Designing a minibinder against a YgjP-like metallopeptidase domain

A tyrosine stands out at this site, on a target helix close to a cluster of arginines. It belongs to a YgjP-like metallopeptidase domain-containing protein from unclassified Oscillospiraceae. Every structure and binding effect described here is computed, and none is measured.

Target sequence: MDYLVKRSRRRTVCLQITEDMDVLVRAPMTLANREIERFVEKNAGWIEAQRELLRLRRAAHPEPDAAGLEELRRRAREYLPARVEYFSKIMGLVPAAVKITAAKTRFGSCSGKNSICFSCRLMQYPDAAVDYVVVHELAHIVHKNHGKDFYRLVASVLPDYRERRALLRK

Starting binder: RSYYKDFDYAEDALEILEEKLEDSSDDEEYQKNLKSVIEDLKEILEEAESANSKELAELAELLKEVLADIRIFFGPPTFIHVRYGR

Predicted structure:
């Protein structure tokens, strides 16, 4: 099994599946190459299971072509502003702007000036998951960090937020 | 109950996120958000250094919440598997 090794000052061994589905081992300087090989072989089942989960997730949310992406943008422009307005009233929090992007790297963001952005790719997920992202970004108007008070606010609006968030990993 | 595995996982996540930050020089808003979650993780890890067992349990729960959001909001899922070895 092919893998990459990155050595550093650390006391543990970490096995990572990268975004490109590569196997990367983060190892201490003192760990012998034979021990690293044994560690990878011991975890080969886990590696293949994680690669399969990534393949299944990508198959469930395929990269759209240009026409598909435009349809996602159209759906996002219709749906997301209405959900923002709904939760804005419930939470008493008004964003400075709501924008739609085609970002692949994140579902949403909130700027320091309370401009909220959403990826149109979010429309590939169930409504319950979309609402979690909306509430998450609105909560950043009050709490810029992910501290206990941030999650307390989210939970006050969506007591089931953990279940909703889990839908975004499928 | 032992929480050291949770905090070791967070240290590995932090290393990976800092690498993502180095690679993301073109997107200012992404960088700001990434720096913010890096600081969230650093604060949790720092507080854990002097925490009693009750405080550690609370920090471990907060850590799980932050890590769950990091997986969602910062790109395709990067799966971290942490094993202790010597």
């Amino acid at each position: 099994m092919d893998y990459l090794v990155k050595r550093s000052r650390r006391r543990t061994v970490c096995l990572q599946i990268t975004e490109d589905m590569d196997v990367l081992v983060r190892a201490p300087m003192t760990l012998a190459n034979r021990e690293i090989e044994r560690f990878v072989e011991k975890n080969a089942g886990w590696i293949e299971a994680q690669r399969e989960l990534l393949r299944l997730r990508r198959a469930a949310h395929p990269e759209p072509d240009a026409a598909g992406l435009e349809e996602l943008r159209r759906r996002a422009r219709e749906y997301l502003p209405a959900r923002v307005e709904y939760f804005s009233k419930i939470m008493g929090l008004v964003p400075a702007a709501v924008k739609i992007t085609a970002a692949k790297t994140r579902f949403g963001s909130c700027s320091g000036k309370n401009s909220i952005c959403f990826s149109c790719r979010l429309m590939q997920y169930p409504d319950a998951a979309v609402d979690y992202v909306v509430v998450h970004e609105l909560a950043h108007i009050v709490h810029k960090n992910h501290g206990k008070d941030f999650y307390r606010l989210v939970a006050s609006v969506l007591p089931d937020y953990r279940e909703r968030r889990a839908l975004l990993r499928k | 109950r032992s929480y050291y595995k949770d905090f070791d996982y967070a240290e590995d996540a932090l290393e990976i996120l800092e690498e993502k930050l180095e690679d993301s020089s073109d997107d200012e808003e992404y960088q700001k958000n990434l720096k913010s979650v890096i600081e969230d993780l650093k604060e949790i890890l720092e507080e854990a250094e002097s925490a009693n067992s009750k405080e550690l349990a609370e920090l471990a729960e907060l850590l799980k919440e932050v890590l769950a959001d990091i997986r969602i909001f910062f790109g395709p899922p990067t799966f971290i598997h942490v094993r202790y070895g010597r």

That tyrosine is the target's Tyr151. The binder has three helices and a short strand, and its third helix lies against Tyr151. Each design applies edits to the baseline, the best binder so far.

1. Problem: What does E65D+F73W+T78P+I80Q do to the starting binder? Solution: It is predicted to improve binding. On helix 3, Asp65 keeps the glutamate's salt bridges to target Arg162 and Arg165, while Trp73 adds a hydrogen bond, which phenylalanine's ring cannot make, to the target's Gly108 backbone. Binder Gln80 pairs backbones with target Leu15 and hydrogen-bonds to Asn43; the loop's Pro78 makes little contact here. The new hydrogen bonds may explain the gain, though no edit is isolated. This becomes the baseline.

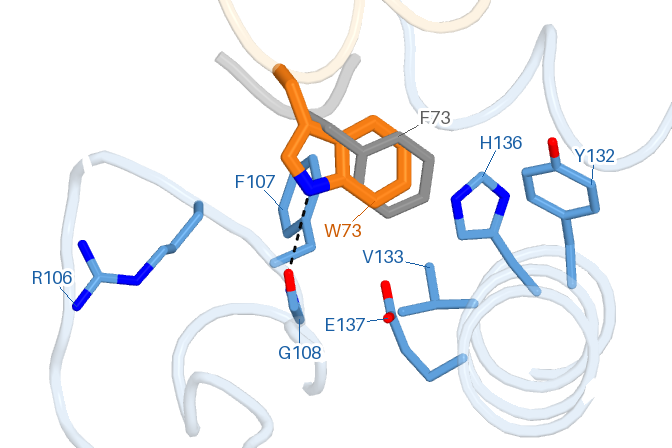
F73W near target Gly108 and His136, with the old side chain gray, the new one orange and target residues blue. The close-ups each come from a single predicted structure, whose polar contacts are dashed; the text counts only contacts that most of the models share.

2. Problem: How does S36Q+H81T, on helix 2 and the strand, compare? Solution: It comes out ahead in the prediction. Binder Ser36 only grazes target Lys144, whereas the longer glutamine rests against Asn145. Binder Thr81 lies on target Thr12 as the histidine does, and threonine generally suits strands. Either edit could help, and both join the baseline.

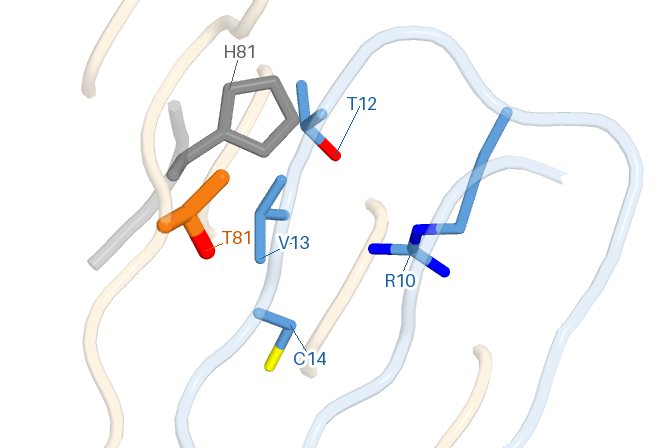
H81T beside target Thr12, Val13 and Cys14.

3. Problem: What follows from I72L+V82F? Solution: The pair is predicted to be neutral. Like isoleucine, binder Leu72 nestles against target Phe107, Arg165, Leu168 and Arg169. On the strand, Phe82 keeps valine's backbone pairing with target Val13 and its contact with Phe39. Both spots seem to accept another hydrophobic shape. The baseline stays.

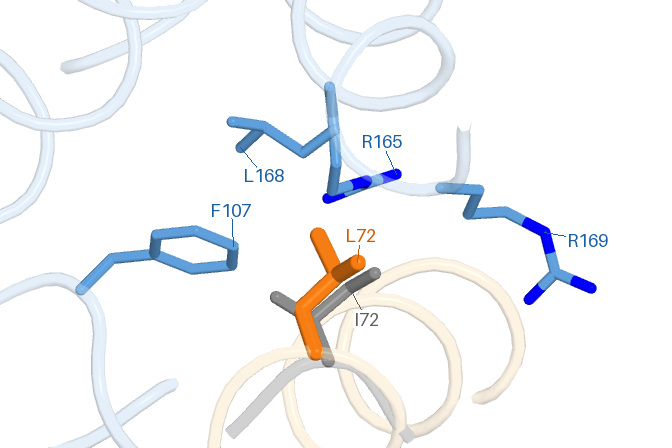
I72L among target Phe107, Arg165, Leu168 and Arg169.

4. Problem: Where does D12E+E19F+E58N+D65E land? Solution: It is predicted to impair binding. Binder Glu12 and Glu65 preserve the aspartates' salt bridges. However, Phe19 on helix 1 gives up those to target Lys6 and Arg26, and Asn58 on helix 3 gives up the one to Lys148. Lost charge pairing is the likely cost, and the edits are dropped.

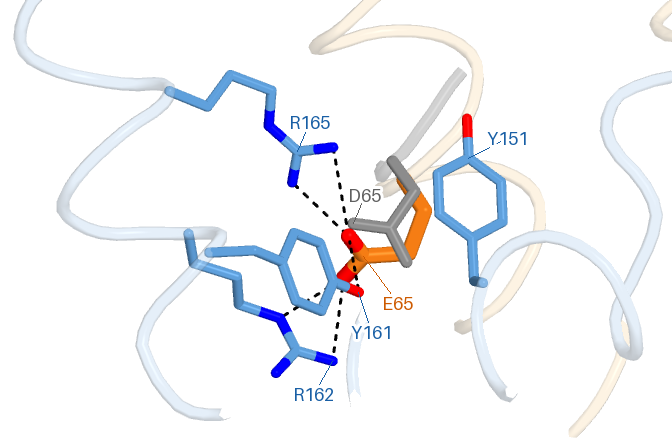
D65E with target Tyr151, Tyr161, Arg162 and Arg165.

5. Problem: What happens with I72L+Y84P? Solution: Predicted binding is about unchanged. Binder Leu72 again matches isoleucine's contacts. Near the binder's end, Pro84 still touches target Val13 but loses tyrosine's contacts with Leu31 and Glu35 and its backbone bond to Arg11. The contacts do not explain why this costs so little. Neither edit is kept.

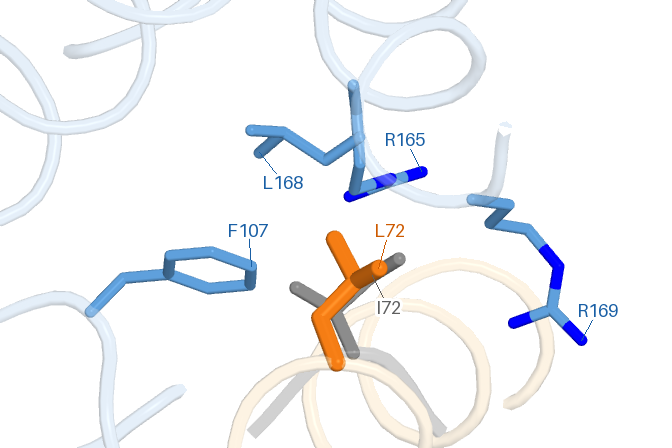
I72L beside target Phe107 and Leu168.

6. Problem: How does Y30L+D65H+V66I+F74V fare? Solution: It is predicted to diminish binding sharply. Binder His65 hydrogen-bonds to target Arg162 and Arg165 but lacks aspartate's salt bridges. Ile66 meets target His146, whereas valine meets Tyr151. Binder Leu30 retains contact with target Thr105, and position 74 remains marginal. Removing an acid beside arginines plausibly hurts, though the shift at 66 may too. The baseline holds.

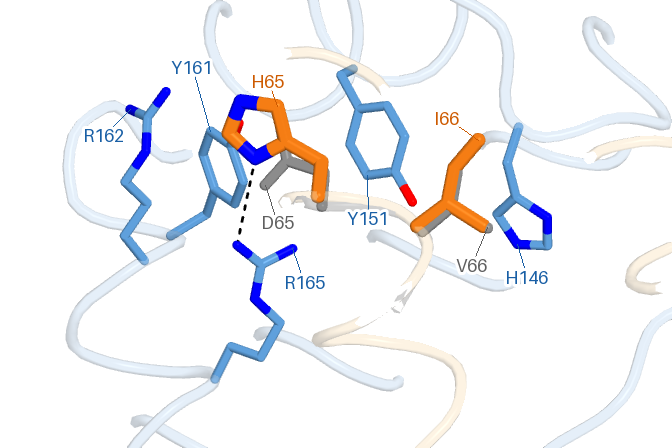
D65H+V66I near target His146, Tyr151, Arg162 and Arg165.

7. Problem: What is the effect of L14I+W73F? Solution: It is predicted to be neutral. Position 14 on helix 1 has no lasting target contact either way. Binder Phe73 loses the hydrogen bond to target Gly108 but sits against Phe107, Val133 and His136. Aromatic packing appears sufficient, which cautions against crediting tryptophan for design 1. The baseline is retained.

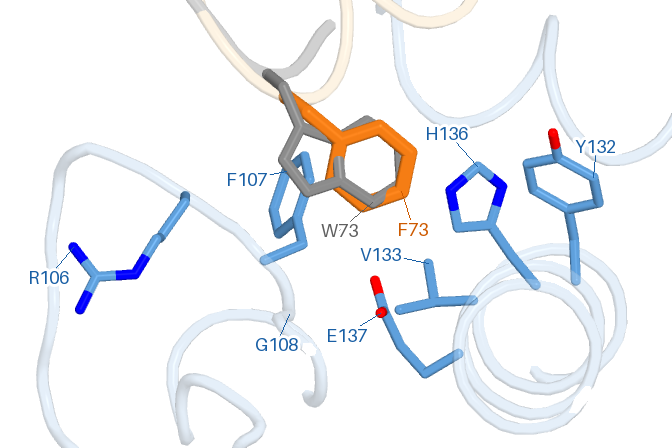
W73F near target Phe107, Gly108, Val133 and His136.

8. Problem: Does E15Q+Q80M change anything? Solution: The prediction is roughly level. On helix 1, Gln15 trades salt bridges with target Arg10 and Arg26 for a hydrogen bond to Arg10. Binder Met80 keeps the backbone pairing with target Leu15 and lies against Leu15, Asn43 and Trp46. Added packing might offset the lost charge, or both effects may be small. Neither edit carries forward.

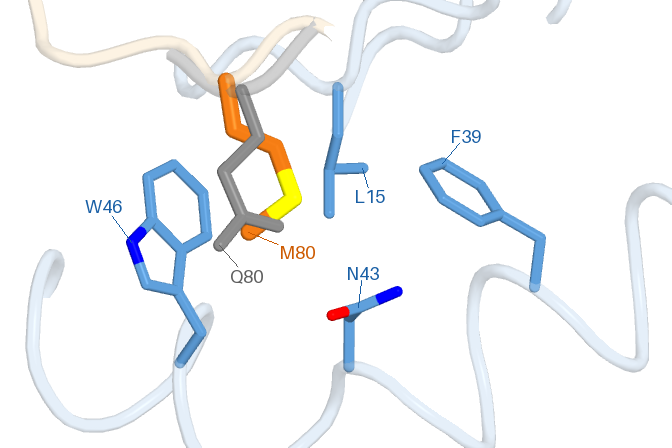
Q80M among target Leu15, Phe39, Asn43 and Trp46.

9. Problem: What comes of Y30F+E58Q+F79W+R83T? Solution: Binding is predicted to stay much the same. Binder Phe30 still leans on target Thr105, and the strand's Trp79 covers target Cys14 and Gln16 as phenylalanine does. Binder position 83 remains peripheral. Gln58 forfeits the salt bridge to target Lys148, suggesting that this bridge is not the main loss in design 4. The baseline stands.

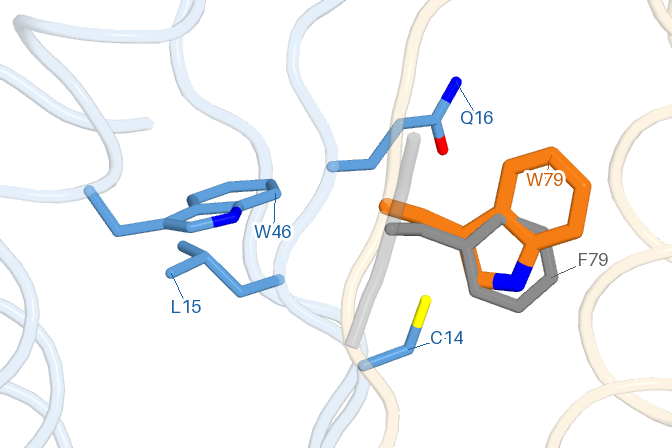
F79W beside target Cys14 and Gln16.

10. Problem: How does I16W+D27N+K32L+V66S compare? Solution: It comes out far behind in the prediction. In the binder's first loop, uncharged Asn27 loses the salt bridge to target Arg106. Bulky Trp16 and small Ser66 only brush target Gln16 and Tyr151, respectively, where their predecessors pack. Binder Leu32 loses a marginal contact. Several losses may add up, and the design is set aside.

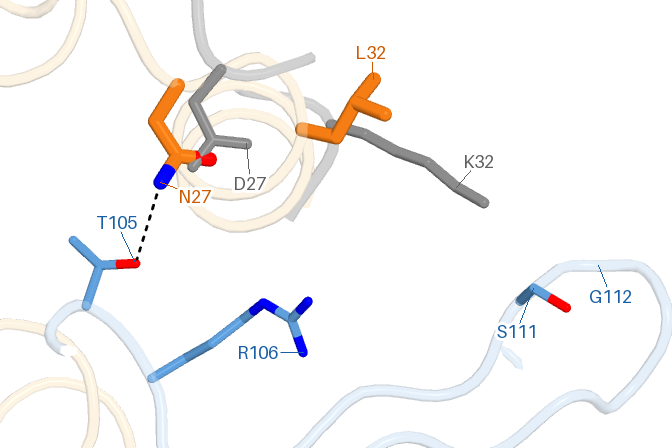
D27N+K32L near target Thr105, Arg106, Ser111 and Gly112.

11. Problem: What does E18K+Q36N+D40S+I44V bring? Solution: It is predicted to be deleterious. On helix 2, Asn36 no longer reaches target Asn145, and Ser40 loses aspartate's hydrogen bonds to the backbone and side chain of target His146. Binder positions 18 and 44 have no stable target contact before or after. The shorter side chains probably loosen the hold on this target loop. The edits are discarded.

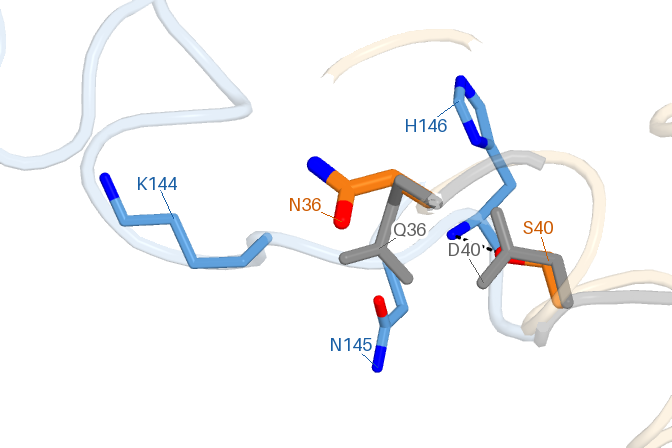
Q36N+D40S by target Lys144, Asn145 and His146.

12. Problem: What about A68I+R71Q, both on helix 3? Solution: The predicted effect is neutral. Binder Ile68 extends alanine's contact with target Arg165 to Arg169. Gln71 replaces a positive charge near target Arg57 and Arg169 with a hydrogen bond to Arg169. This looks favorable chemically, so the contacts leave the flat result unexplained. The baseline is unchanged.

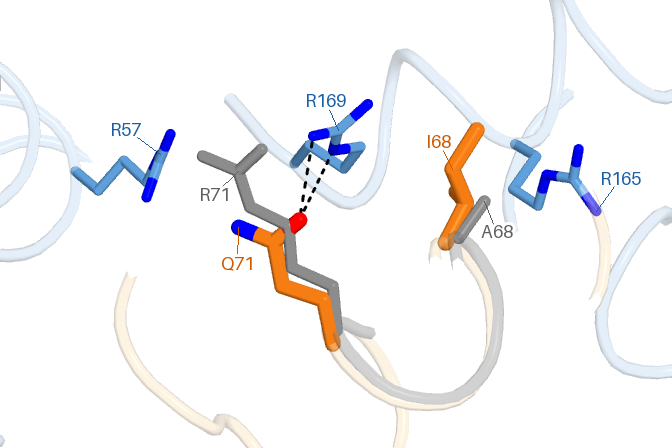
A68I+R71Q near target Arg57, Arg165 and Arg169.

13. Problem: Where does Y30S+R71D fall? Solution: It draws level in the prediction. Binder Ser30 exchanges tyrosine's packing on target Thr105 for hydrogen bonds to Thr105 and Arg106, while Asp71 forms a salt bridge with target Arg169. Even reversing the charge at 71 brings no evident gain, perhaps because water screens it. Neither edit is adopted.

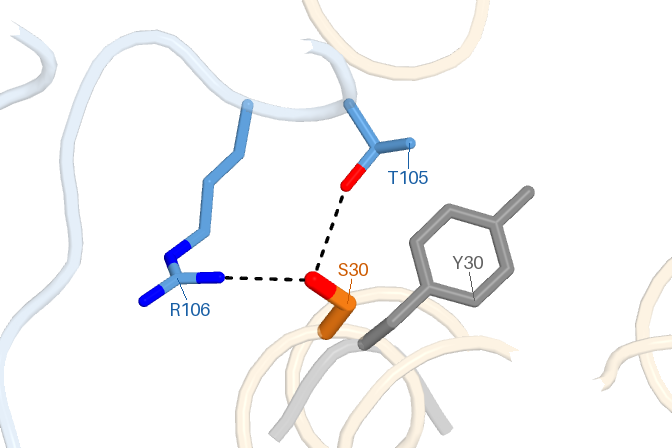
Y30S beside target Thr105 and Arg106.

14. Problem: How does I16L+V66I+A68S+T81E perform? Solution: It is predicted to diminish binding. Binder Glu81 leaves target Thr12 for Gln50 and a salt bridge with Arg57, hinting at a shifted pose. Leu16 loosens from target Gln16, Ile66 touches target His146 as well as Tyr151, and Ser68 stays on target Arg165. Binder Asp65 also loses its backbone bond to Tyr151. The new bridge apparently cannot compensate, and the baseline remains.

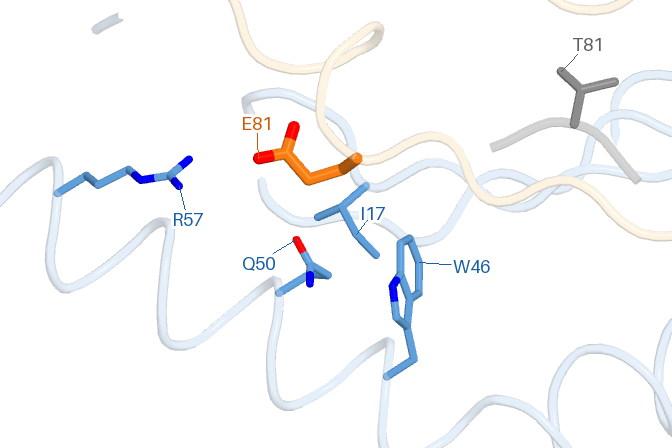
T81E near target Trp46, Gln50 and Arg57, with the old binder laid onto the new pose.

15. Problem: What results from L62I+V66F on helix 3? Solution: The pair is predicted to impair binding severely. Binder Ile62 keeps target Gly147 and Lys148 but loses leucine's contact with Tyr151. Phe66 gains a backbone bond to Tyr151, yet its ring lies on target His146, which loses its hydrogen bonds to binder Asp40. The larger ring may crowd this junction. Both edits are dropped.

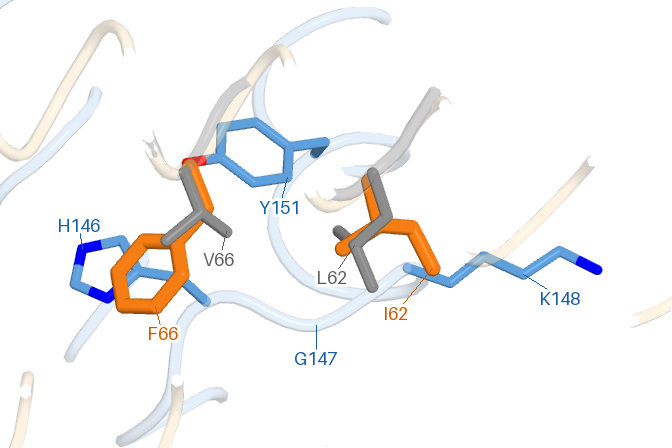
L62I+V66F with target His146, Gly147, Lys148 and Tyr151.

16. Problem: What does D40L+D65N do? Solution: It is predicted to be strongly deleterious. Binder Leu40 touches target His146 but cannot supply aspartate's hydrogen bonds. Asn65 keeps its contacts with target Tyr151 and Tyr161 while losing the salt bridges to Arg162 and Arg165. Similar size seems a poor substitute for a carboxylate, although the two effects cannot be separated. The baseline stays.

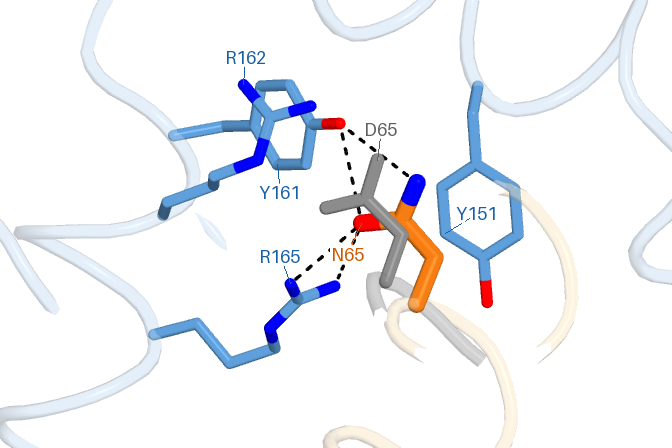
D65N with target Tyr151, Tyr161, Arg162 and Arg165.

The best binder overall is design 2, which carries S36Q+E65D+F73W+T78P+I80Q+H81T and has a confidently predicted interface.

Final binder: RSYYKDFDYAEDALEILEEKLEDSSDDEEYQKNLKQVIEDLKEILEEAESANSKELAELAELLKDVLADIRIWFGPPPFQTVRYGR

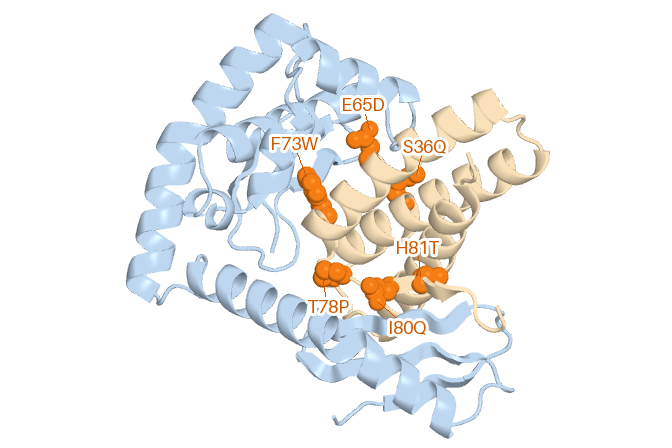
The final complex, with the target pale blue, the binder pale orange and side chains that differ from the start as orange spheres.

What does this target want? The predictions favor an acid at binder position 65, facing target Arg162 and Arg165, alongside binder Asp69, which is never varied. They favor binder Leu62 and Val66 against target Tyr151, and binder Gln36 and Asp40 against target Asn145 and His146. Binder position 72 accepts isoleucine or leucine, and 73 accepts either aromatic tested. The binder strand pairs with the target's backbone through positions 80 and 82, tolerating some side-chain variation, while binder positions 30 and 71 appear permissive.

Since edits always come in groups, the cautions are inferences. The predictions favor keeping the charge at binder positions 19, 27, 40 and 65, keeping Ile16, and avoiding either enlarging or shrinking Val66.